Designing a Minibinder for an ArpU Family Transcriptional Regulator

The starting design is a 94-residue helical minibinder that rests mainly its second helix against the target, an ArpU family transcriptional regulator.

Target sequence: MFFPEIDEKKTKANAKRKLREYPRWRRIAQDVDKQKITATYSFEPRQAHGAPSKPVERLAITRVDAESELEAIEQAVSNILEAERRKILYDKYLSNYKKSDKMIYAELCISESMYYDELEIALLAFAELYREGSLIVEKEASFYTVNE

Starting design: DSDSRKEKEANKIFKELSSALDELEDALDDLSSGSSGSSGSSGSSSSYRRIRWLFRRIYRLFTAVFKSPASRSDFAELAEKLSRLIERFKKLRQ

Folding the sequences together gives this model.
Amino acid sequence: MFFPEIDEKKTKANAKRKLREYPRWRRIAQDVDKQKITATYSFEPRQAHGAPSKPVERLAITRVDAESELEAIEQAVSNILEAERRKILYDKYLSNYKKSDKMIYAELCISESMYYDELEIALLAFAELYREGSLIVEKEASFYTVNE
Amino acid sequence: DSDSRKEKEANKIFKELSSALDELEDALDDLSSGSSGSSGSSGSSSSYRRIRWLFRRIYRLFTAVFKSPASRSDFAELAEKLSRLIERFKKLRQ
Repeated sequence: MFFPEIDEKKTKANAKRKLREYPRWRRIAQDVDKQKITATYSFEPRQAHGAPSKPVERLAITRVDAESELEAIEQAVSNILEAERRKILYDKYLSNYKKSDKMIYAELCISESMYYDELEIALLAFAELYREGSLIVEKEASFYTVNE
Repeated sequence: DSDSRKEKEANKIFKELSSALDELEDALDDLSSGSSGSSGSSGSSSSYRRIRWLFRRIYRLFTAVFKSPASRSDFAELAEKLSRLIERFKKLRQ
């Protein structure tokens, strides 16, 4: 192997944490949309001159950040080569109607053991694909000598 | 039907491999022309991290190809390109 080994435990933990953020990002994007629409209709021309534009500007920036994270997560999942692994991550983390692990492997007609094996591989694949591998944790290898 | 599905999967892997190899070649070009001279520079570290990521991705894509009965001639040329880029990277590290 020409490169440091991947710390799979930490890498999977990072992937899970990022995937668990998805419903929150979705809510932020939706809530900012509702607030922006309401504010626009409620504060017509009087806001253009001396309006407290800072709240609207912060809402716009927050929305862009949330949409960017949604897109990055969705793109990473969609780029996983194996359709079953994409479906596992979608059903577990991305769907509006989250499913328990048991519901997922029952619907896929696979054993519980096979489901967890596939889920772990899918999490590592997600970590590789999300923002060019930004979630990957490399082990400190033998390259890391004492400060001598 | 299953043959058509396997061919579509192989074509997708071929495109992703070809694109990843092009990106790796570009990253090595940037490394050799710009020379990452600063020890501990985040820019230098970022360049090597991207190269490691590309190599890992390419290895995984080739592993997926070898589990499929796809045409070997198409992928042989990509494997030769990978070999050349590996040798190039080894020289840049020296």

Binder R52, F55 and R56 lie along the target's N-terminal loop, while binder R49, R50, W53 and R60 meet the stretch from target E128 to I136. The binder's arginines form salt bridges with target E128, E132 and E138. All structures and outcomes here are computed, so experiments might show something different. Edited positions always belong to the binder.

1. What is your best estimate: do E to I at position 9 and K to R at position 12 strengthen, weaken or preserve binding? Prediction: They strengthen it, and both carry forward. In helix 1, position 9 makes no lasting contact either way. Binder R12 remains near the like charge of target R86, but adds a hydrogen bond to the backbone of target S78 and packs against target L81. Arginine's reach may explain the gain, though neither edit is tested alone.

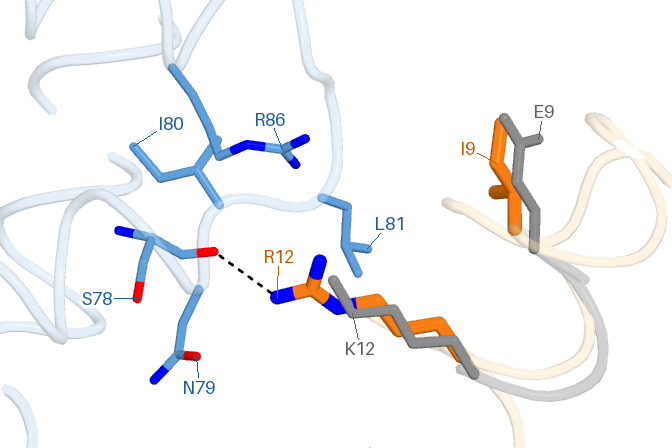
K to R at position 12 and E to I at position 9 near target S78, L81 and R86, with old side chains gray, new ones orange and target residues blue. The close-ups each come from a single predicted structure, whose polar contacts are dashed; the discussion ignores those that don't recur across predictions.

2. Would you expect I to P at position 13 to help the binder engage? Prediction: No, it should hinder engagement, so isoleucine stays. Both residues lie against target L81, but proline lacks a backbone amide hydrogen and probably distorts helix 1. Farther away, binder R49 loses its hydrogen bond to target I136.

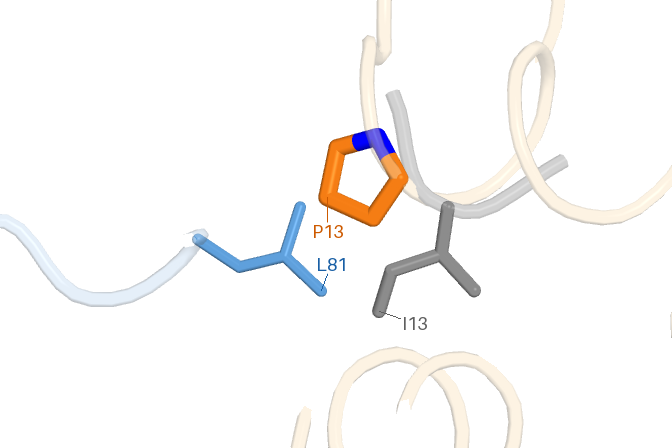
I to P at position 13, beside target L81.

3. Does R to L at position 57 damage binding? Prediction: It does, severely, and the edit is dropped. Binder R57, in helix 2, rests against target E128, whereas the leucine variant cannot be placed reliably on the target. A long, positive side chain plausibly suits this acidic spot better than a short, greasy one.

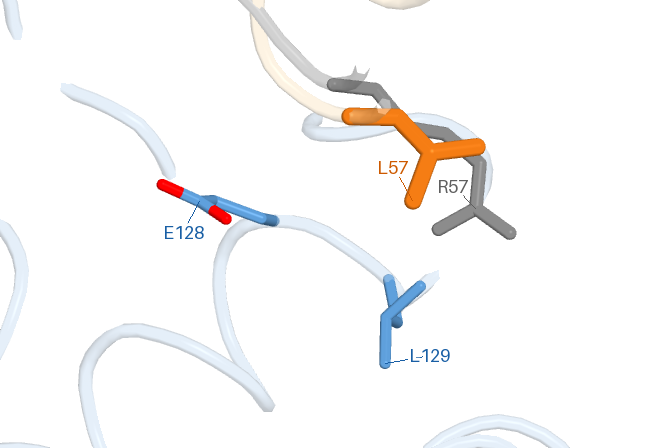
R to L at position 57, with target E128 and L129.

4. Do W to L at position 53, F to L at position 55 and I to R at position 86 strengthen, weaken or preserve binding? Prediction: They weaken it greatly, and none is kept. Binder W53 hydrogen-bonds to the backbone of target E128 and covers target E132 and G133. Binder F55 touches target M1 and F3, and binder I86 also meets that methionine. The variant has no dependable pose, perhaps through lost nonpolar packing, but the blame cannot be divided.

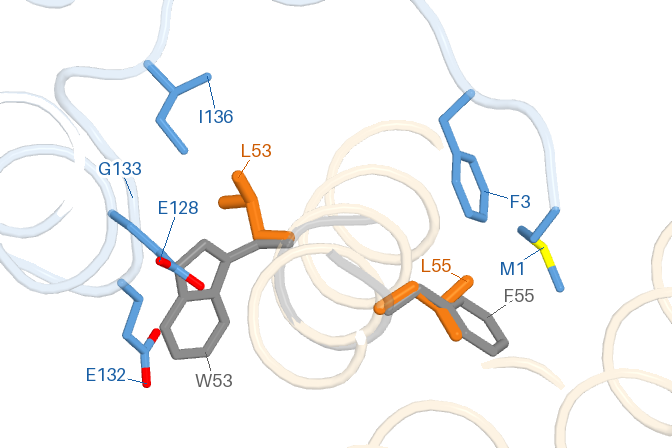
W to L at position 53 and F to L at position 55, overlaid on the earlier pose near target M1, F3, E128 and E132.

5. Should W to K at position 53 and L to I at position 61 help engagement? Prediction: No, they should hinder it badly, and both are discarded. Binder L61 only grazes target L81, while W53 supplies a broad ring and a backbone hydrogen bond. Losing tryptophan seems the likelier cause, though there is no trustworthy pose to inspect.

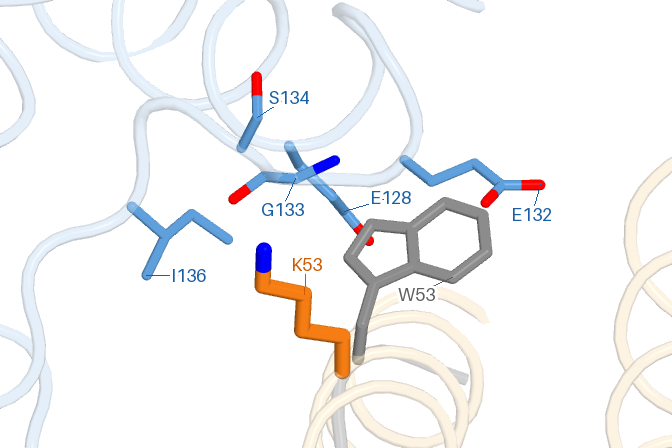
W to K at position 53, overlaid on the earlier pose near target E128, E132 and G133.

6. Is binding damaged by W to E at position 53, F to Y at position 55 and R to K at position 56? Prediction: It is; binding suffers greatly, and the edits are dropped. Binder R56 normally hydrogen-bonds to the backbone of target P4, touches target I6 and pairs with target E138. No reliable arrangement emerges for the variant. Glutamate at 53 may repel the acidic patch, and lysine may not match arginine's bonding, but these effects are not separated.

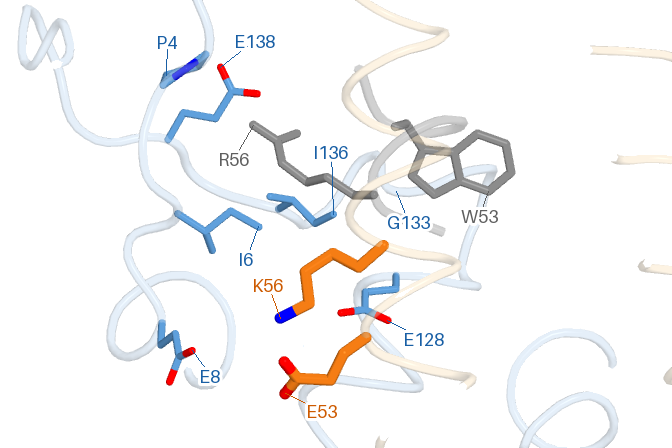
R to K at position 56 and W to E at position 53, with target P4, I6, E128 and E138.

7. By your estimate, do Y to L at position 59 and R to A at position 60 strengthen, weaken or preserve binding? Prediction: They roughly preserve it, and the best design so far stands. Position 59 has no steady contact before or after. Alanine gives up binder R60's salt bridge to target E128, while binder R57 trades packing for a backbone hydrogen bond with that glutamate. The bridge appears dispensable here.

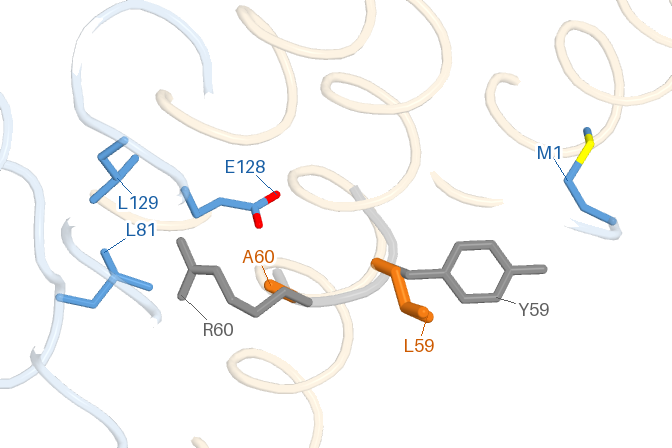
R to A at position 60 and Y to L at position 59, with target M1, L81 and E128.

8. Would W to L at position 53, R to Y at position 57 and I to V at position 86 help the binder engage? Prediction: No, they should hinder it severely, so none carries forward. The original residues touch target E128, E132, G133 and M1, and the variant finds no convincing placement. Round 3 suggests that losing binder R57 could be enough, although the other edits may contribute.

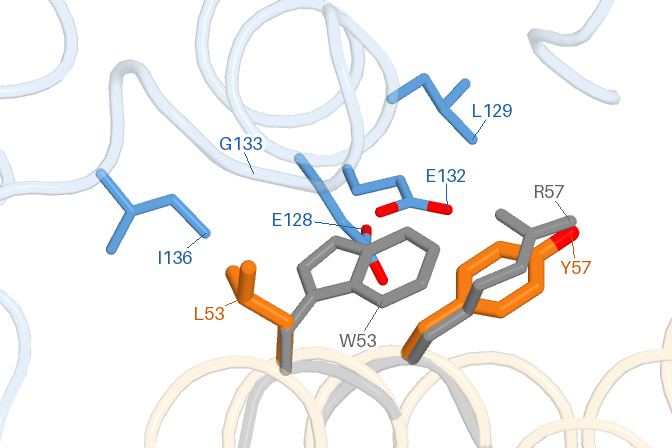
W to L at position 53 and R to Y at position 57, overlaid on the earlier pose near target E128, L129 and E132.

9. Does R to K at position 49 damage binding? Prediction: It does; binding suffers, and arginine stays. Binder R49 hydrogen-bonds to the backbone of target G133 and I136, while lysine holds no steady contact. Since the charge is unchanged, arginine's length and forked hydrogen-bonding tip are probably what this loop favors.

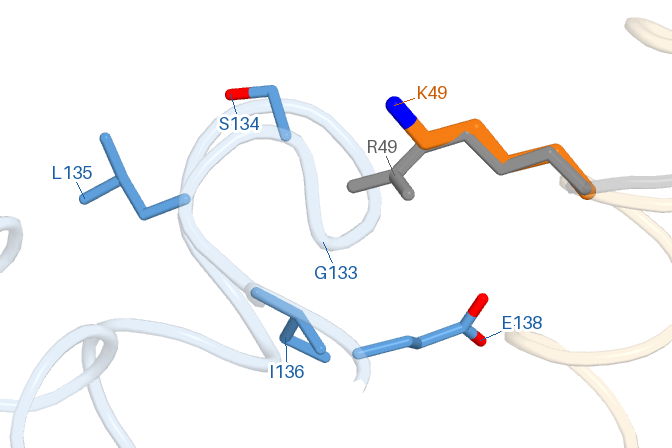
R to K at position 49, with target G133, I136 and E138.

10. Would you estimate that E to Q at position 16 strengthens, weakens or preserves binding? Prediction: It strengthens it and joins the best design so far. Glutamate has no stable partner, whereas glutamine hydrogen-bonds to the backbone of target N79. Its amide can donate a hydrogen bond, which a carboxylate cannot, and this likely secures helix 1. Binder R12 also gains a bond to the backbone of target I80, though some packing against target M1 is lost.

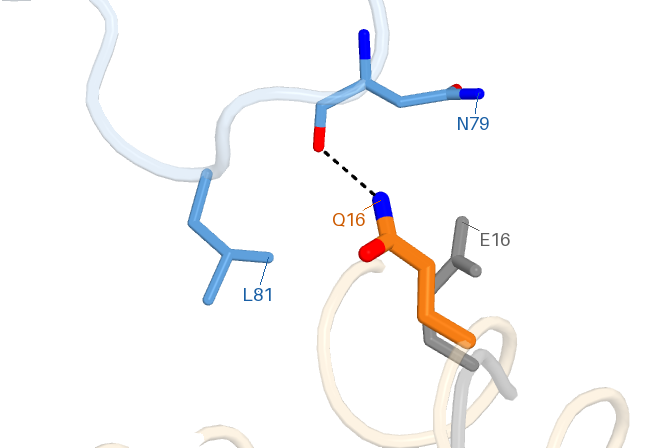
E to Q at position 16, with target N79 and L81.

11. Do you expect I to A at position 13, S to A at position 32 and S to T at position 68 to help engagement? Prediction: Yes, they should help, and all are kept. Binder A13 still touches target L81, now joined by binder I9, and binder R5 gains a salt bridge with target E84. The smaller alanine may let helix 1 settle closer. Positions 32 and 68 make no lasting contact but could contribute through the fold.

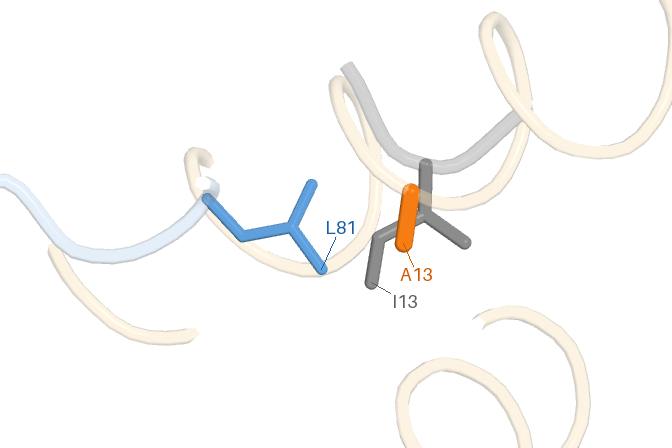
I to A at position 13, beside target L81.

12. In your assessment, does W to R at position 53 damage binding? Prediction: It does, so tryptophan remains. Arginine touches target G133 and bonds to its backbone, but gives up the hydrogen bond to target E128 and the packing on target E132. Binder R49 also loses its bond to target G133. Positive charge seems a poor substitute for the ring, even among acidic neighbors.

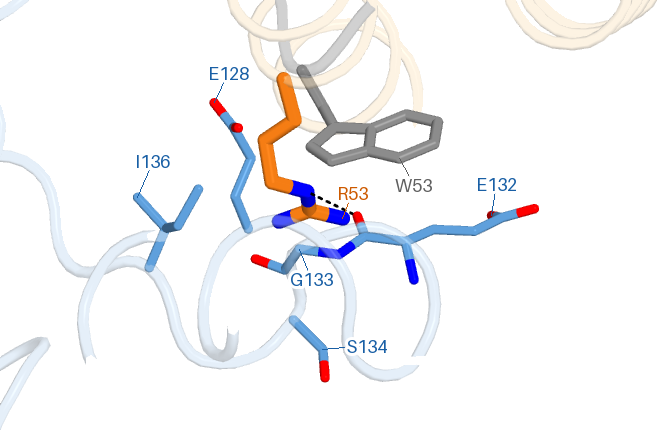
W to R at position 53, with target E128, E132 and G133.

13. Do R to Y at position 56 and Y to N at position 59 strengthen, weaken or preserve binding? Prediction: They weaken it and are set aside. Binder Y56 keeps the backbone bond to target P4 and packs against target F3, I6 and I136, but an ordinary hydrogen bond replaces the salt bridge to target E138. Binder N59 loses a glancing touch on target M1. Either the lost charge or asparagine's poor fit to helices could be responsible.

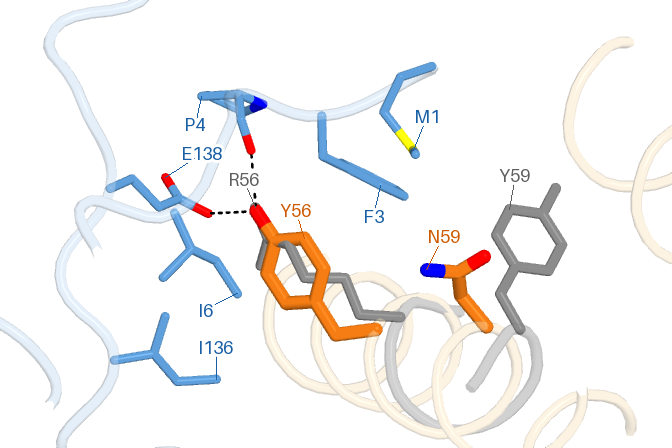
R to Y at position 56 and Y to N at position 59, with target M1, F3, P4 and E138.

14. Would E to M at position 23, R to K at position 50 and R to Y at position 56 help engagement? Prediction: No, engagement seems about the same, and the edits are not adopted. Binder M23 brushes target E132, and binder K50 retains the salt bridge to it. Binder Y56 loses target E138 but lies against target F3, I6, E128 and I136, while binder R57 gains a salt bridge to target E128. These gains may offset the loss, making tyrosine tolerable in this combination.

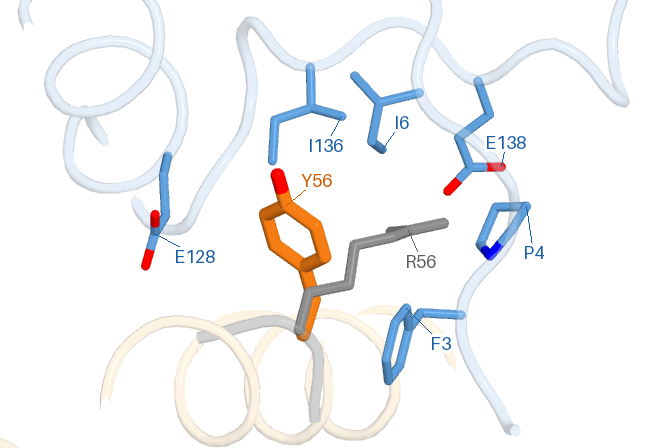
R to Y at position 56, with target F3, I6, E128 and I136.

15. Is binding damaged by R to H at position 49 and R to S at position 56? Prediction: It is; binding suffers, and both arginines stay. Binder H49 loses the backbone bond to target G133 and merely skims target E132. Binder S56 touches target F3 but no longer holds target P4, I6 or E138. Both replacements look too short, though their separate costs are unknown.

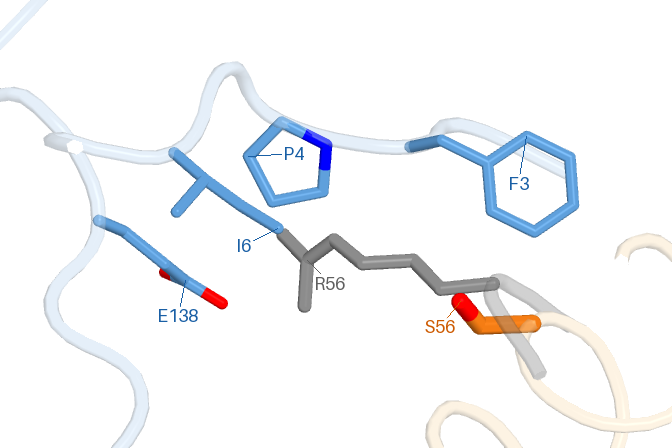
R to S at position 56, with target F3, P4, I6 and E138.

16. What is your estimate for R to W at position 60: stronger, weaker or preserved binding? Prediction: Weaker, and the edit is dropped. The salt bridge to target E128 disappears, and tryptophan finds no steady partner. Round 7 loses that bridge without evident cost, so contacts alone do not explain this result. The ring's bulk may be the problem.

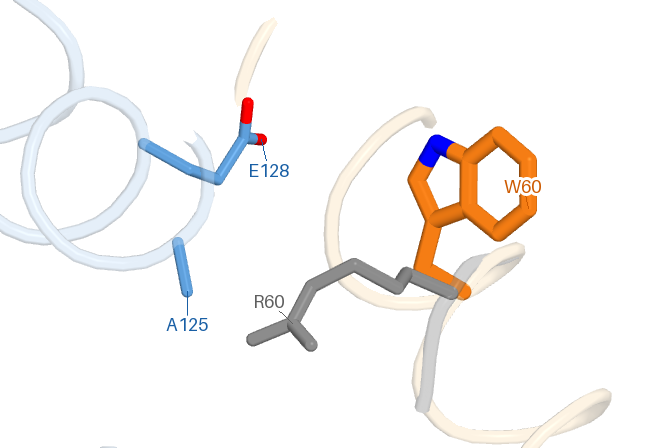
R to W at position 60, with target A125 and E128.

The overall best design comes from round 11, with a confidently modelled interface and predicted binding far better than at the start. It carries E to I at position 9, K to R at 12, I to A at 13, E to Q at 16, S to A at 32 and S to T at 68.

Final design: DSDSRKEKIANRAFKQLSSALDELEDALDDLASGSSGSSGSSGSSSSYRRIRWLFRRIYRLFTAVFKTPASRSDFAELAEKLSRLIERFKKLRQ

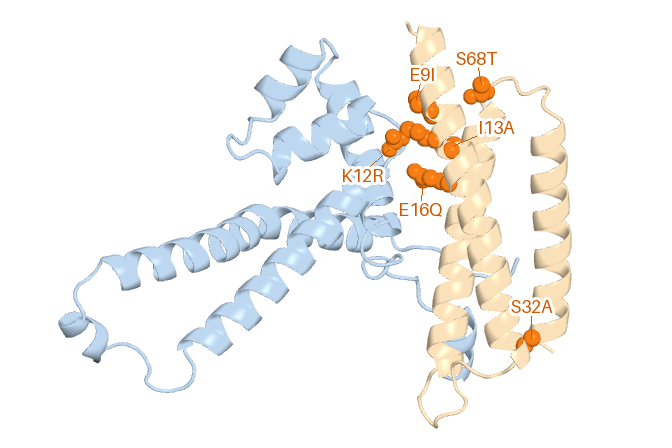
The final complex, with the target pale blue, the binder pale orange and side chains that differ from the start as orange spheres.

The predictions favor a binder whose second helix carries the interface, with tryptophan at 53 against target E128, E132 and G133, arginine at 57 beside target E128, and arginine at 49 reaching the target's loop backbone. Arginine at 56 links target P4 and E138, although tyrosine is tolerated in one combination. Binder R52 and a positive residue at 50 pair with target glutamates, while binder F55, I86 and F89 give the target's N-terminus a nonpolar surface.

On helix 1, the predictions favor hydrogen-bond donors for the target backbone, namely glutamine at 16 and probably arginine at 12, along with nonpolar residues at 9 and 13 around target L81. They argue against proline at 13, shorter side chains at 49, leucine at 57, tryptophan at 60 and replacing the tryptophan at 53.